The starting design is a 68-residue minibinder that lays two helices against ENX73_05600, a nucleoid-associated protein from Mesoaciditogaceae.

Starting design: SEEEKEERLRLKLKKVPEEVLDEVVEFVLKSSKGGDKDERIEKAIKFIREVLQFLLRIAKRMMKREQS

Target: MAKNFGFGGMNVSNIMKQAQEMQKKIAEVQDNFKNIEVSATVGGGAINLKGNCDYEVKTVEISPDLLSDAEMLKDLLVSAFNEYVNQVKLRTDEEMKSVTGGMKIPGF

The two are predicted to dock like this:
Amino acid sequence: MAKNFGFGGMNVSNIMKQAQEMQKKIAEVQDNFKNIEVSATVGGGAINLKGNCDYEVKTVEISPDLLSDAEMLKDLLVSAFNEYVNQVKLRTDEEMKSVTGGMKIPGF
Amino acid sequence: SEEEKEERLRLKLKKVPEEVLDEVVEFVLKSSKGGDKDERIEKAIKFIREVLQFLLRIAKRMMKREQS
């Protein structure tokens, strides 16, 4: 006899199994984000960031001319950071759609 | 609401990176005077990469908390 699940005709055990399987699939997709490359290029190539969808930046290329222009360097770094984050969101949302059957899950 | 939470997150990410990057850029440019120009450029870019990585870790944590 199931201990506290399925007793009396309730399918609590089956619901929990389905939830656990979904969580496992989501975790597998999230664990793969480190293997998915993204990049952000701003300022016509003056700054280029490359990294993965696990928010790990691998390379940063900055035009040496920017290092003498504090305001432009700051503005382009802000833009590059925001574009990198946007690219991660776009790619991770697309990857998560394949697991959820196209259903949008907030924050994924 | 979820829309309000997402907007607050967008504002935090924009404002925090600007304030941090402004201080970092001023520090890098001030510290880059004198010495071997190529070495200073390499060190400046390395430092900027480390700061960007730090900010990205913060962004990751904020996105994860918004999901919960």
């Amino acid at each position: 006899m199931a201990k506290n699940f399925g007793f009396g005709g309730m399918n609590v055990s089956n619901i929990m199994k389905q939830a656990q399987e979904m969580q496992k699939k989501i975790a597998e997709v999230q664990d793969n984000f480190k293997n998915i490359e993204v990049s952000a290029t701003v300022g016509g190539g003056a700054i280029n960031l490359k990294g993965n969808c696990d928010y790990e930046v691998k390379t940063v290329e900055i035009s040496p001319d920017l290092l003498s222009d504090a305001e432009m360097l700051k503005d382009l770094l802000v833009s590059a950071f925001n574009e990198y984050v946007n690219q991660v969101k776009l790619r991770t949302d697309e990857e998560m759609k394949s697991v959820t059957g196209g259903m949008k899950i907030p924050g994924f | 609401s979820e829309e309000e939470k997402e907007e607050r997150l967008r504002l935090k990410l924009k404002k925090v990176p600007e304030e941090v990057l402004d201080e970092v850029v001023e520090f890098v440019l001030k510290s880059s005077k004198g010495g071997d120009k190529d070495e200073r450029i390499e060190k400046a870019i390395k430092f900027i990469r480390e700061v960007l990585q730090f900010l990205l870790r913060i962004a990751k944590r904020m996105m994860k908390r918004e999901q919960s």

All structures and binding effects here are computed, not measured. Binder helix 1 follows the target's helical surface from L67 to F81. Helix 2 covers target strand residues V57, V60 and I62 and reaches the loop at D54 and Y55. Each variant is made from the best design so far, the incumbent.

## V28→Q

Binder V28, in helix 1, has no lasting target contact. In which direction does V28→Q push predicted binding? Nowhere; it stays put. Glutamine finds no partner either, and the edit is dropped.

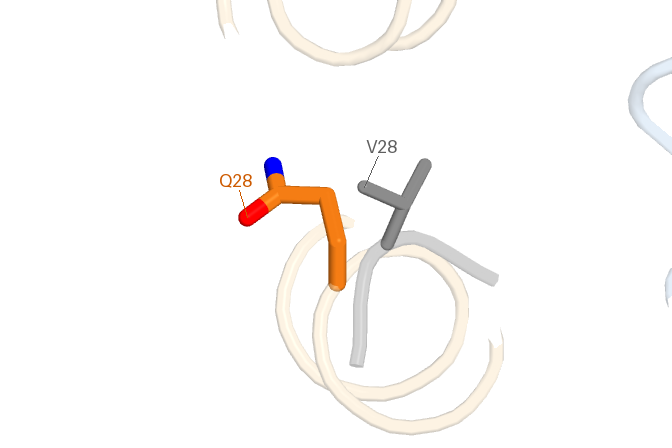
V28→Q has no target residue near enough to draw; close-ups show old side chains gray, new ones orange and target residues blue. Each close-up shows one of several predicted models, with close polar atoms joined by dashes; a bond that most other predictions lack is treated as absent in the text.

## L13→A

Binder L13, in helix 1, grazes target F81. With L13→A, would you expect a stronger or weaker binder? Neither; it is comparable. Alanine loses that apparently dispensable touch, and the incumbent stays.

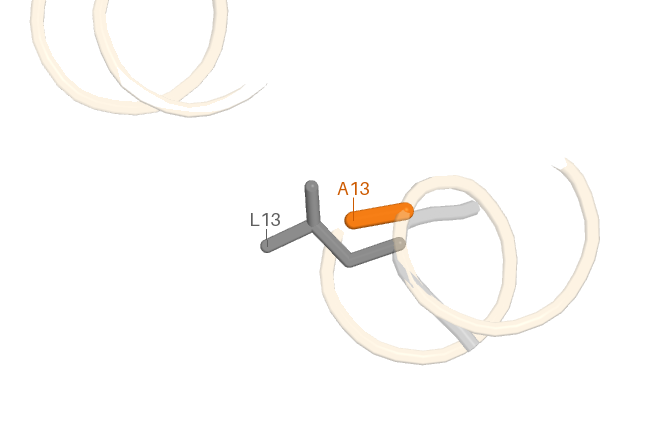
L13→A, with no target residue close enough to show.

## A59→D

Binder A59, in helix 2, brushes target Y55, F81 and V85. True or false: A59→D would cost predicted binding? True, and heavily. No reliable pose emerges, plausibly because this hydrophobic patch cannot accommodate a charge.

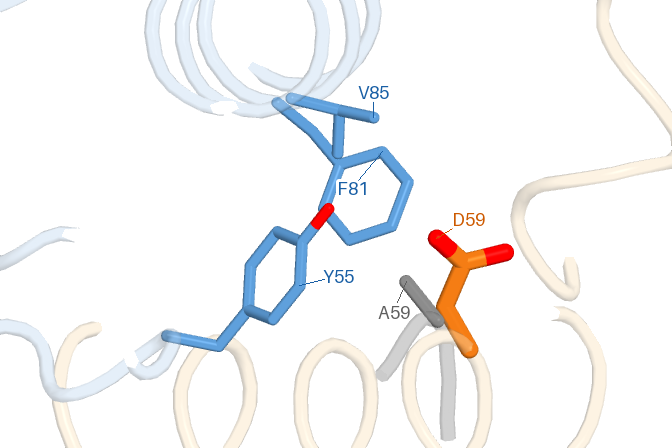
A59→D beside target Y55, F81 and V85.

## L29→I and L56→F

Binder L29 meets target L67 and A70, while binder L56 meets target Y55, V57, F81 and Y84. Is the variant with L29→I and L56→F predicted to bind more poorly than the incumbent? No, about equally, and neither edit is kept. Phenylalanine adds target L49 and V85, but neighbouring binder residues lose contacts, perhaps cancelling the gain.

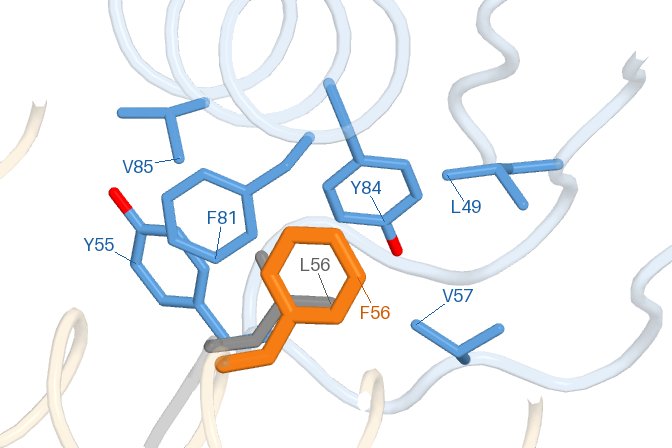
L56→F among target L49, Y55, V57, F81, Y84 and V85.

## I45→V

Binder I45, in helix 2, rests on target V60 and I62. Does predicted binding get worse or better with I45→V? Most likely neither. Valine reaches both partners, suggesting the extra carbon is unnecessary. The incumbent stays.

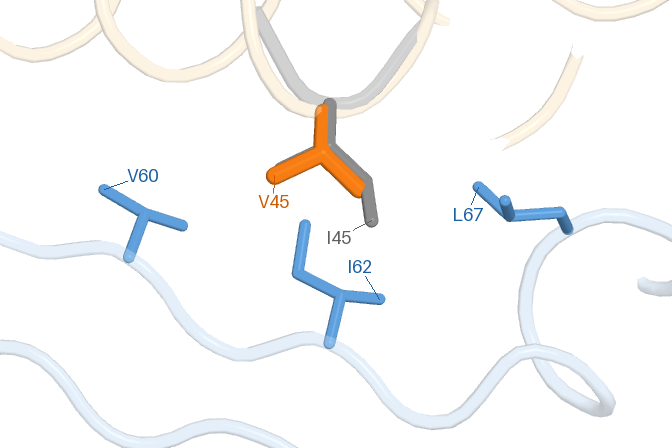
I45→V near target V60, I62 and L67.

## V25→M

Binder V25, in helix 1, lies against target A70, L73 and K74. Would V25→M hurt the binder's modelled grip? No, it would improve it, and this variant becomes the incumbent. Methionine keeps the same partners, while binder L13 and A59 settle onto target F81. Its flexible chain may let the helices seat better.

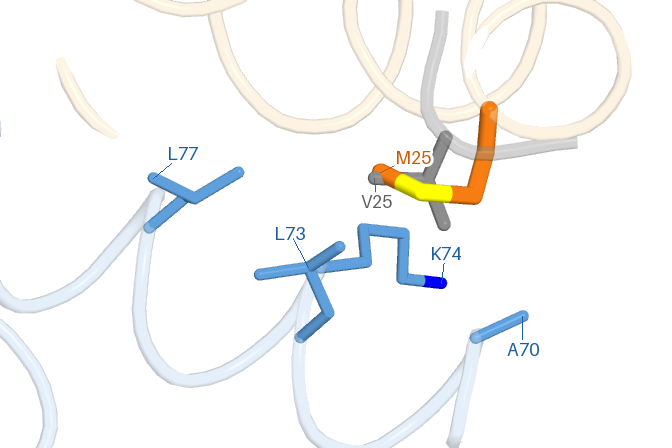
V25→M against target A70, L73, K74 and L77.

## L21→F

Binder L21, in helix 1, touches target L77 and V78. In which direction does L21→F push predicted binding? Upward, so the edit joins V25→M. Phenylalanine retains only target L77. Its broad ring may cover that hydrophobic spot better, though the contacts alone do not explain the gain.

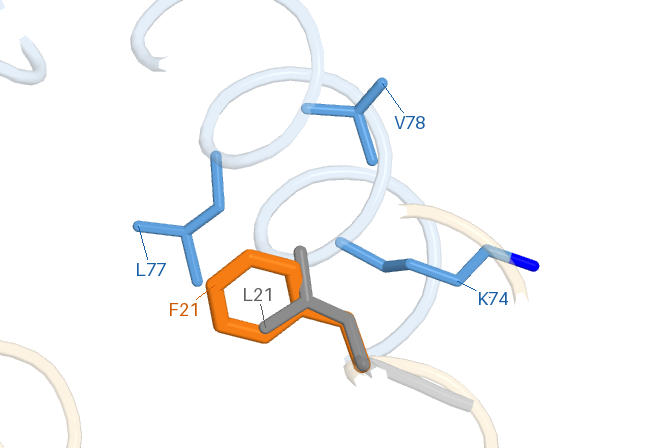
L21→F beside target K74, L77 and V78.

## I41→Y and L56→W

In helix 2, binder I41 touches target L67, and binder L56 sits among target Y55, V57, F81 and Y84. With I41→Y and L56→W, would you expect a stronger or weaker binder? Weaker. Tyrosine hydrogen-bonds to the backbone of target I62, and tryptophan adds target L49. The bulk may strain the fit, but neither edit can be blamed alone.

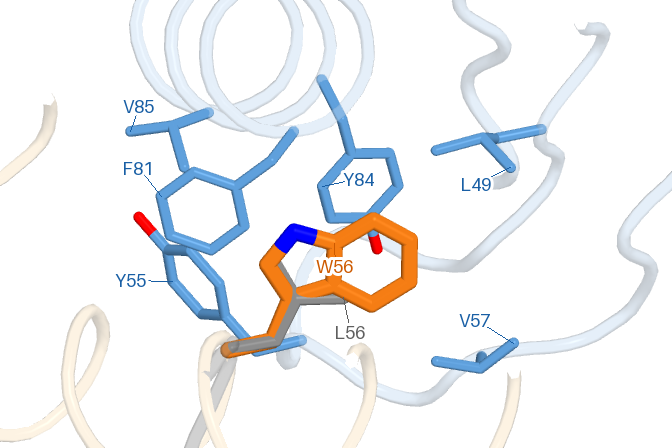
L56→W among target L49, Y55, V57, F81 and Y84.

## Q67→R

Binder Q67, at the end of helix 2, contacts target G107. True or false: Q67→R would cost predicted binding? False; it is retained. Arginine only skims target P106 and G107, which offer no opposite charge. The incumbent stays.

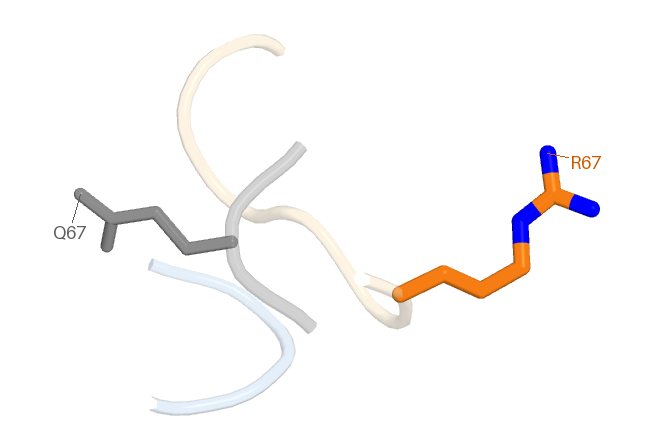
Q67→R, with the old binder overlaid on the new pose and no target residue near enough to draw.

## L52→Y and K60→Y

Binder L52 touches target L49 and V60, while binder K60 forms a salt bridge with target D54 and leans on Y55. Is the variant with L52→Y and K60→Y predicted to be a poorer binder? Yes, far poorer, with no dependable pose. A buried hydroxyl, the missing salt bridge or both could be responsible.

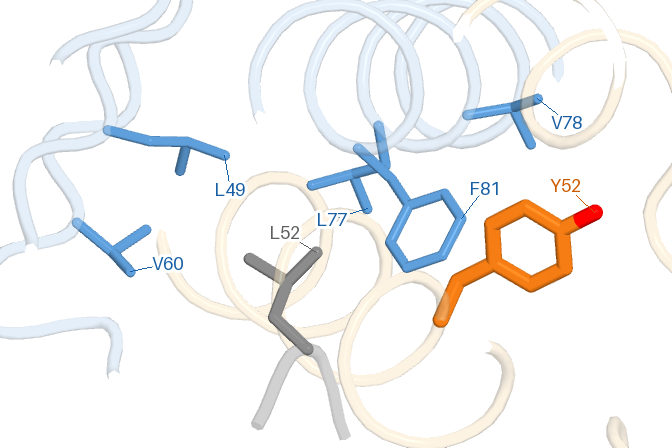
L52→Y overlaid on the earlier pose, near target L49, V60, L77, V78 and F81.

## E18→D

Binder E18, in helix 1, rests against target V78. Does predicted binding get worse or better with E18→D? Worse, most likely. Aspartate keeps the charge but only grazes target K74 and V78, suggesting that reach matters.

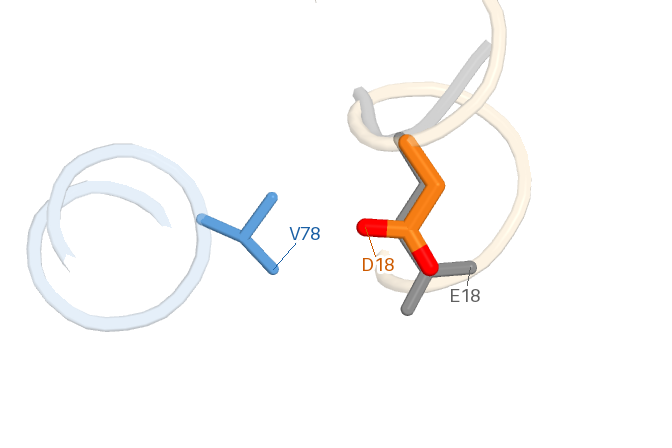
E18→D beside target V78.

## R10→L

Binder R10, in helix 1, has no persistent target partner. Would R10→L hurt the modelled grip? Yes, it would weaken it. Leucine has no partner either, so direct contacts leave the loss unexplained.

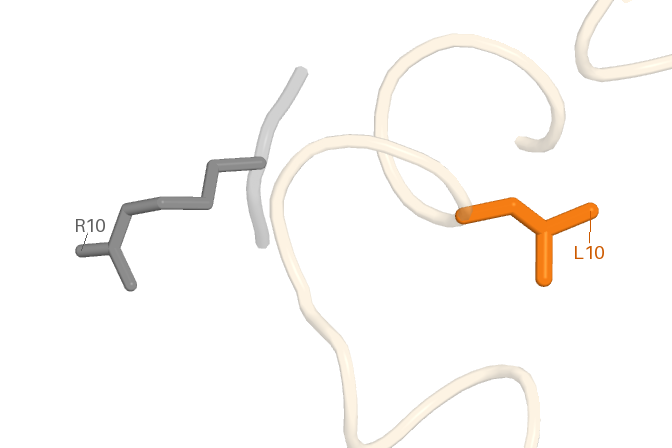
R10→L, with the old binder overlaid on the new pose and no target residue near enough to draw.

## E18→K

Binder E18 still lies on target V78. In which direction does E18→K push predicted binding? Downward. Lysine is long enough, yet hardly meets V78. Since aspartate also falls short, glutamate's shape and charge may both count.

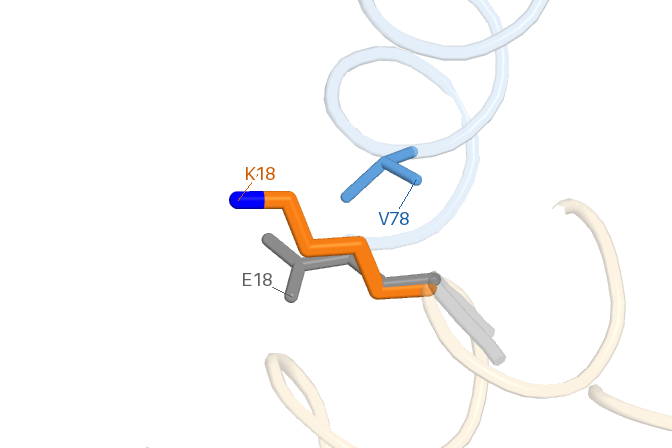
E18→K beside target V78.

## I41→A and I45→A

In helix 2, binder I41 meets target L67, and binder I45 meets target V60 and I62. With I41→A and I45→A, would you expect a stronger or weaker binder? Stronger, and both edits enter the incumbent. Binder A45 keeps its partners, A41 meets target P64, and binder K37 gains a salt bridge to target D65. Together, the smaller side chains may let this end of the helix approach more closely.

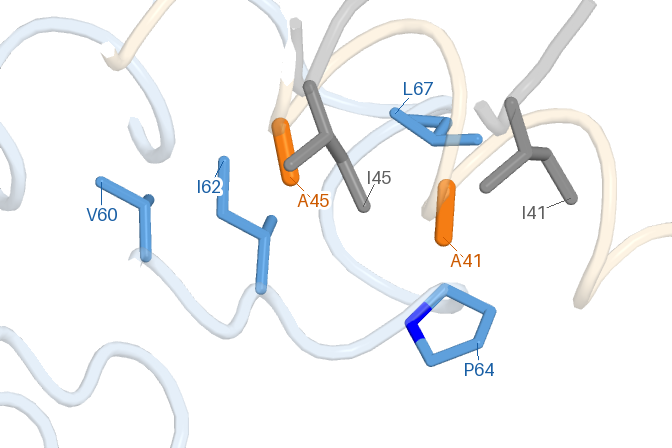
I41→A and I45→A facing target V60, I62, P64 and L67.

## R40→A and R49→L

Binder R40 brushes target L67, while binder R49 touches target V60 and hydrogen-bonds to the V57 backbone. True or false: R40→A with R49→L would cost predicted binding? True, a great deal. Alanine still brushes L67, and leucine lies along target V57 to V60 without the hydrogen bond. Binder Q53 also loses its bond to target Y55, suggesting a disturbed fit.

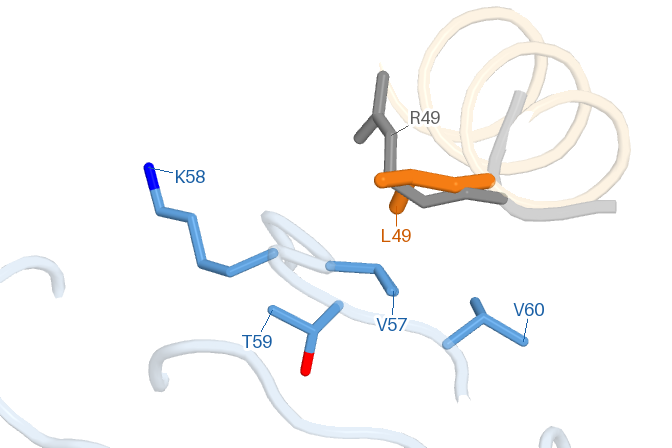
R49→L along target V57, K58, T59 and V60.

## K14→T

Binder K14, in helix 1, lightly touches target V78 and N82. Is the K14→T variant predicted to be a poorer binder? Yes, much poorer. Threonine grazes only N82, and binder L13 and L29 lose their packing. A beta-branched residue, less suited to helices, may unsettle helix 1.

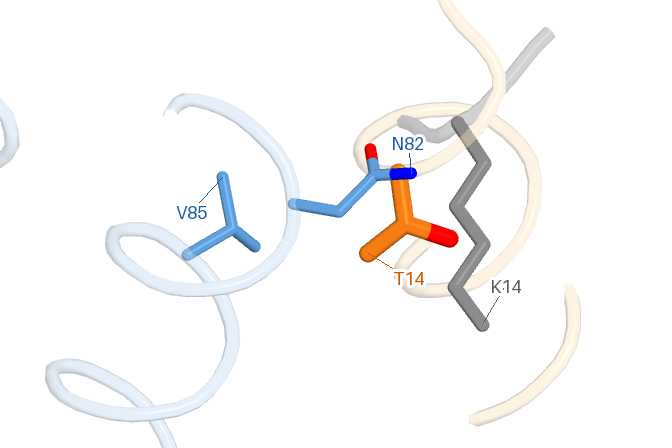
K14→T near target N82 and V85, with the old binder overlaid on the new pose.

## L52→F

Binder L52, in helix 2, now sits against target L49 and F81. Does predicted binding get worse or better with L52→F? Worse, most likely. The ring adds target V60 and L77, but binder L13, L56 and M63 lose contacts. As may happen with tyrosine, the bulk seems to displace other parts of the interface.

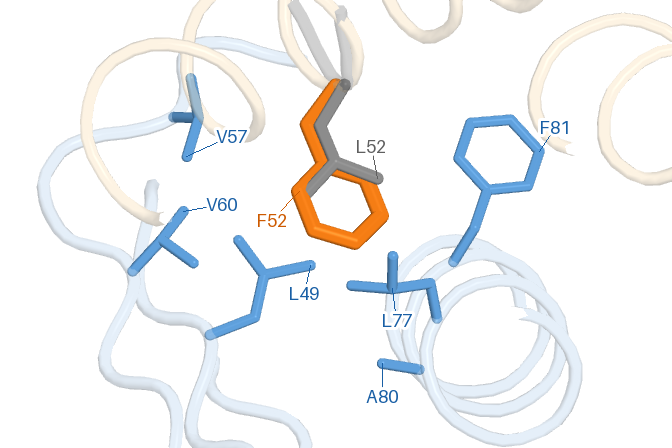
L52→F among target L49, V60, L77 and F81.

## L13→W and A59→Y

Binder L13 touches target F81 and makes a backbone hydrogen bond to N82, while binder A59 meets target Y55. Would L13→W with A59→Y hurt the modelled grip? Yes, it would weaken it. Tryptophan keeps F81 but loses the bond, and tyrosine adds target V85. Either ring could be too large.

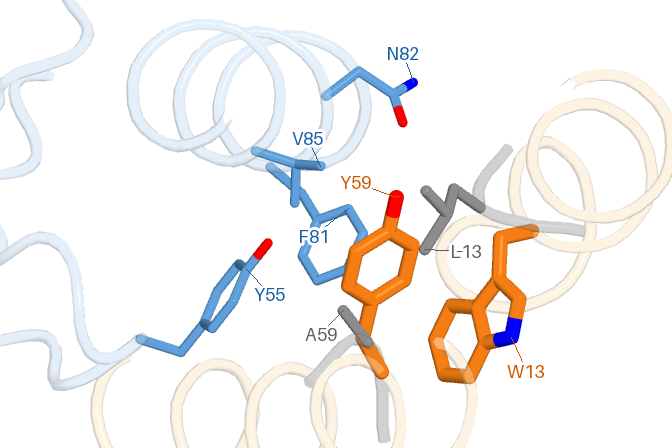
L13→W and A59→Y near target Y55, F81, N82 and V85.

## R49→L

Binder R49 bonds to the backbone of target V57 and touches V60. In which direction does R49→L alone push predicted binding? Nowhere, and the incumbent stays. Leucine's packing against target V57, K58 and V60 may offset the lost bond. The earlier large loss therefore points to R40→A, alone or in combination.

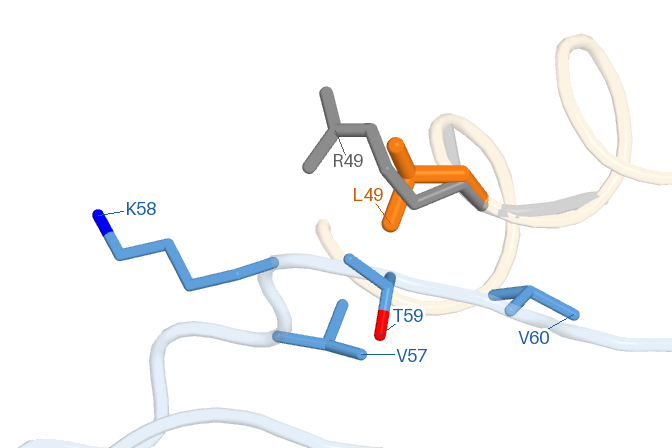
R49→L beside target V57, K58, T59 and V60.

## What this target wants

The best design carries L21→F, V25→M, I41→A and I45→A. It is predicted to bind far better than the start, with a confidently modelled interface.

Final design: SEEEKEERLRLKLKKVPEEVFDEVMEFVLKSSKGGDKDERAEKAAKFIREVLQFLLRIAKRMMKREQS

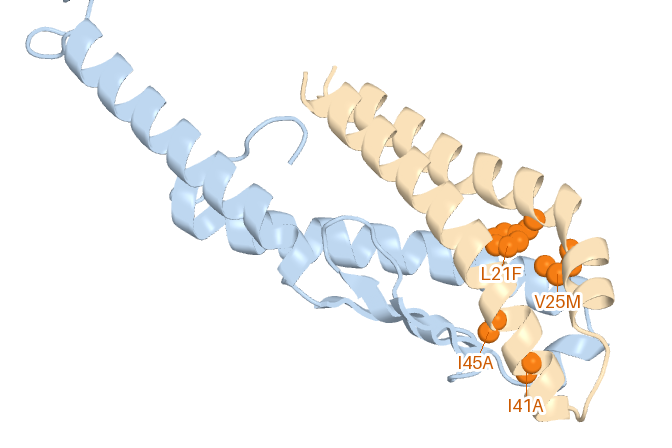
The final complex, with the target pale blue, the binder pale orange and the changed side chains as orange spheres.

The predictions favor a hydrophobic face with side chains sized to each site. On binder helix 1, the larger F21 and M25 cover target L73, K74 and L77. On helix 2, paired alanines at 41 and 45 suit target V60, I62 and P64. Binder L52, L55, L56 and the small A59 fit the patch around target Y55 and F81.

Polar contacts border this face. Binder E6, D22, K37 and K60 pair with target K89, K74, D65 and D54, respectively, and binder Q53 hydrogen-bonds to the target's loop backbone, though no variant tests these individually.

The predictions also favor keeping binder R10, K14, E18 and probably R40, however peripheral they look. They argue against aspartate at 59, an aromatic ring at 52, and paired bulky rings at 41 and 56 or at 13 and 59. Touching more target residues does not by itself improve predicted binding.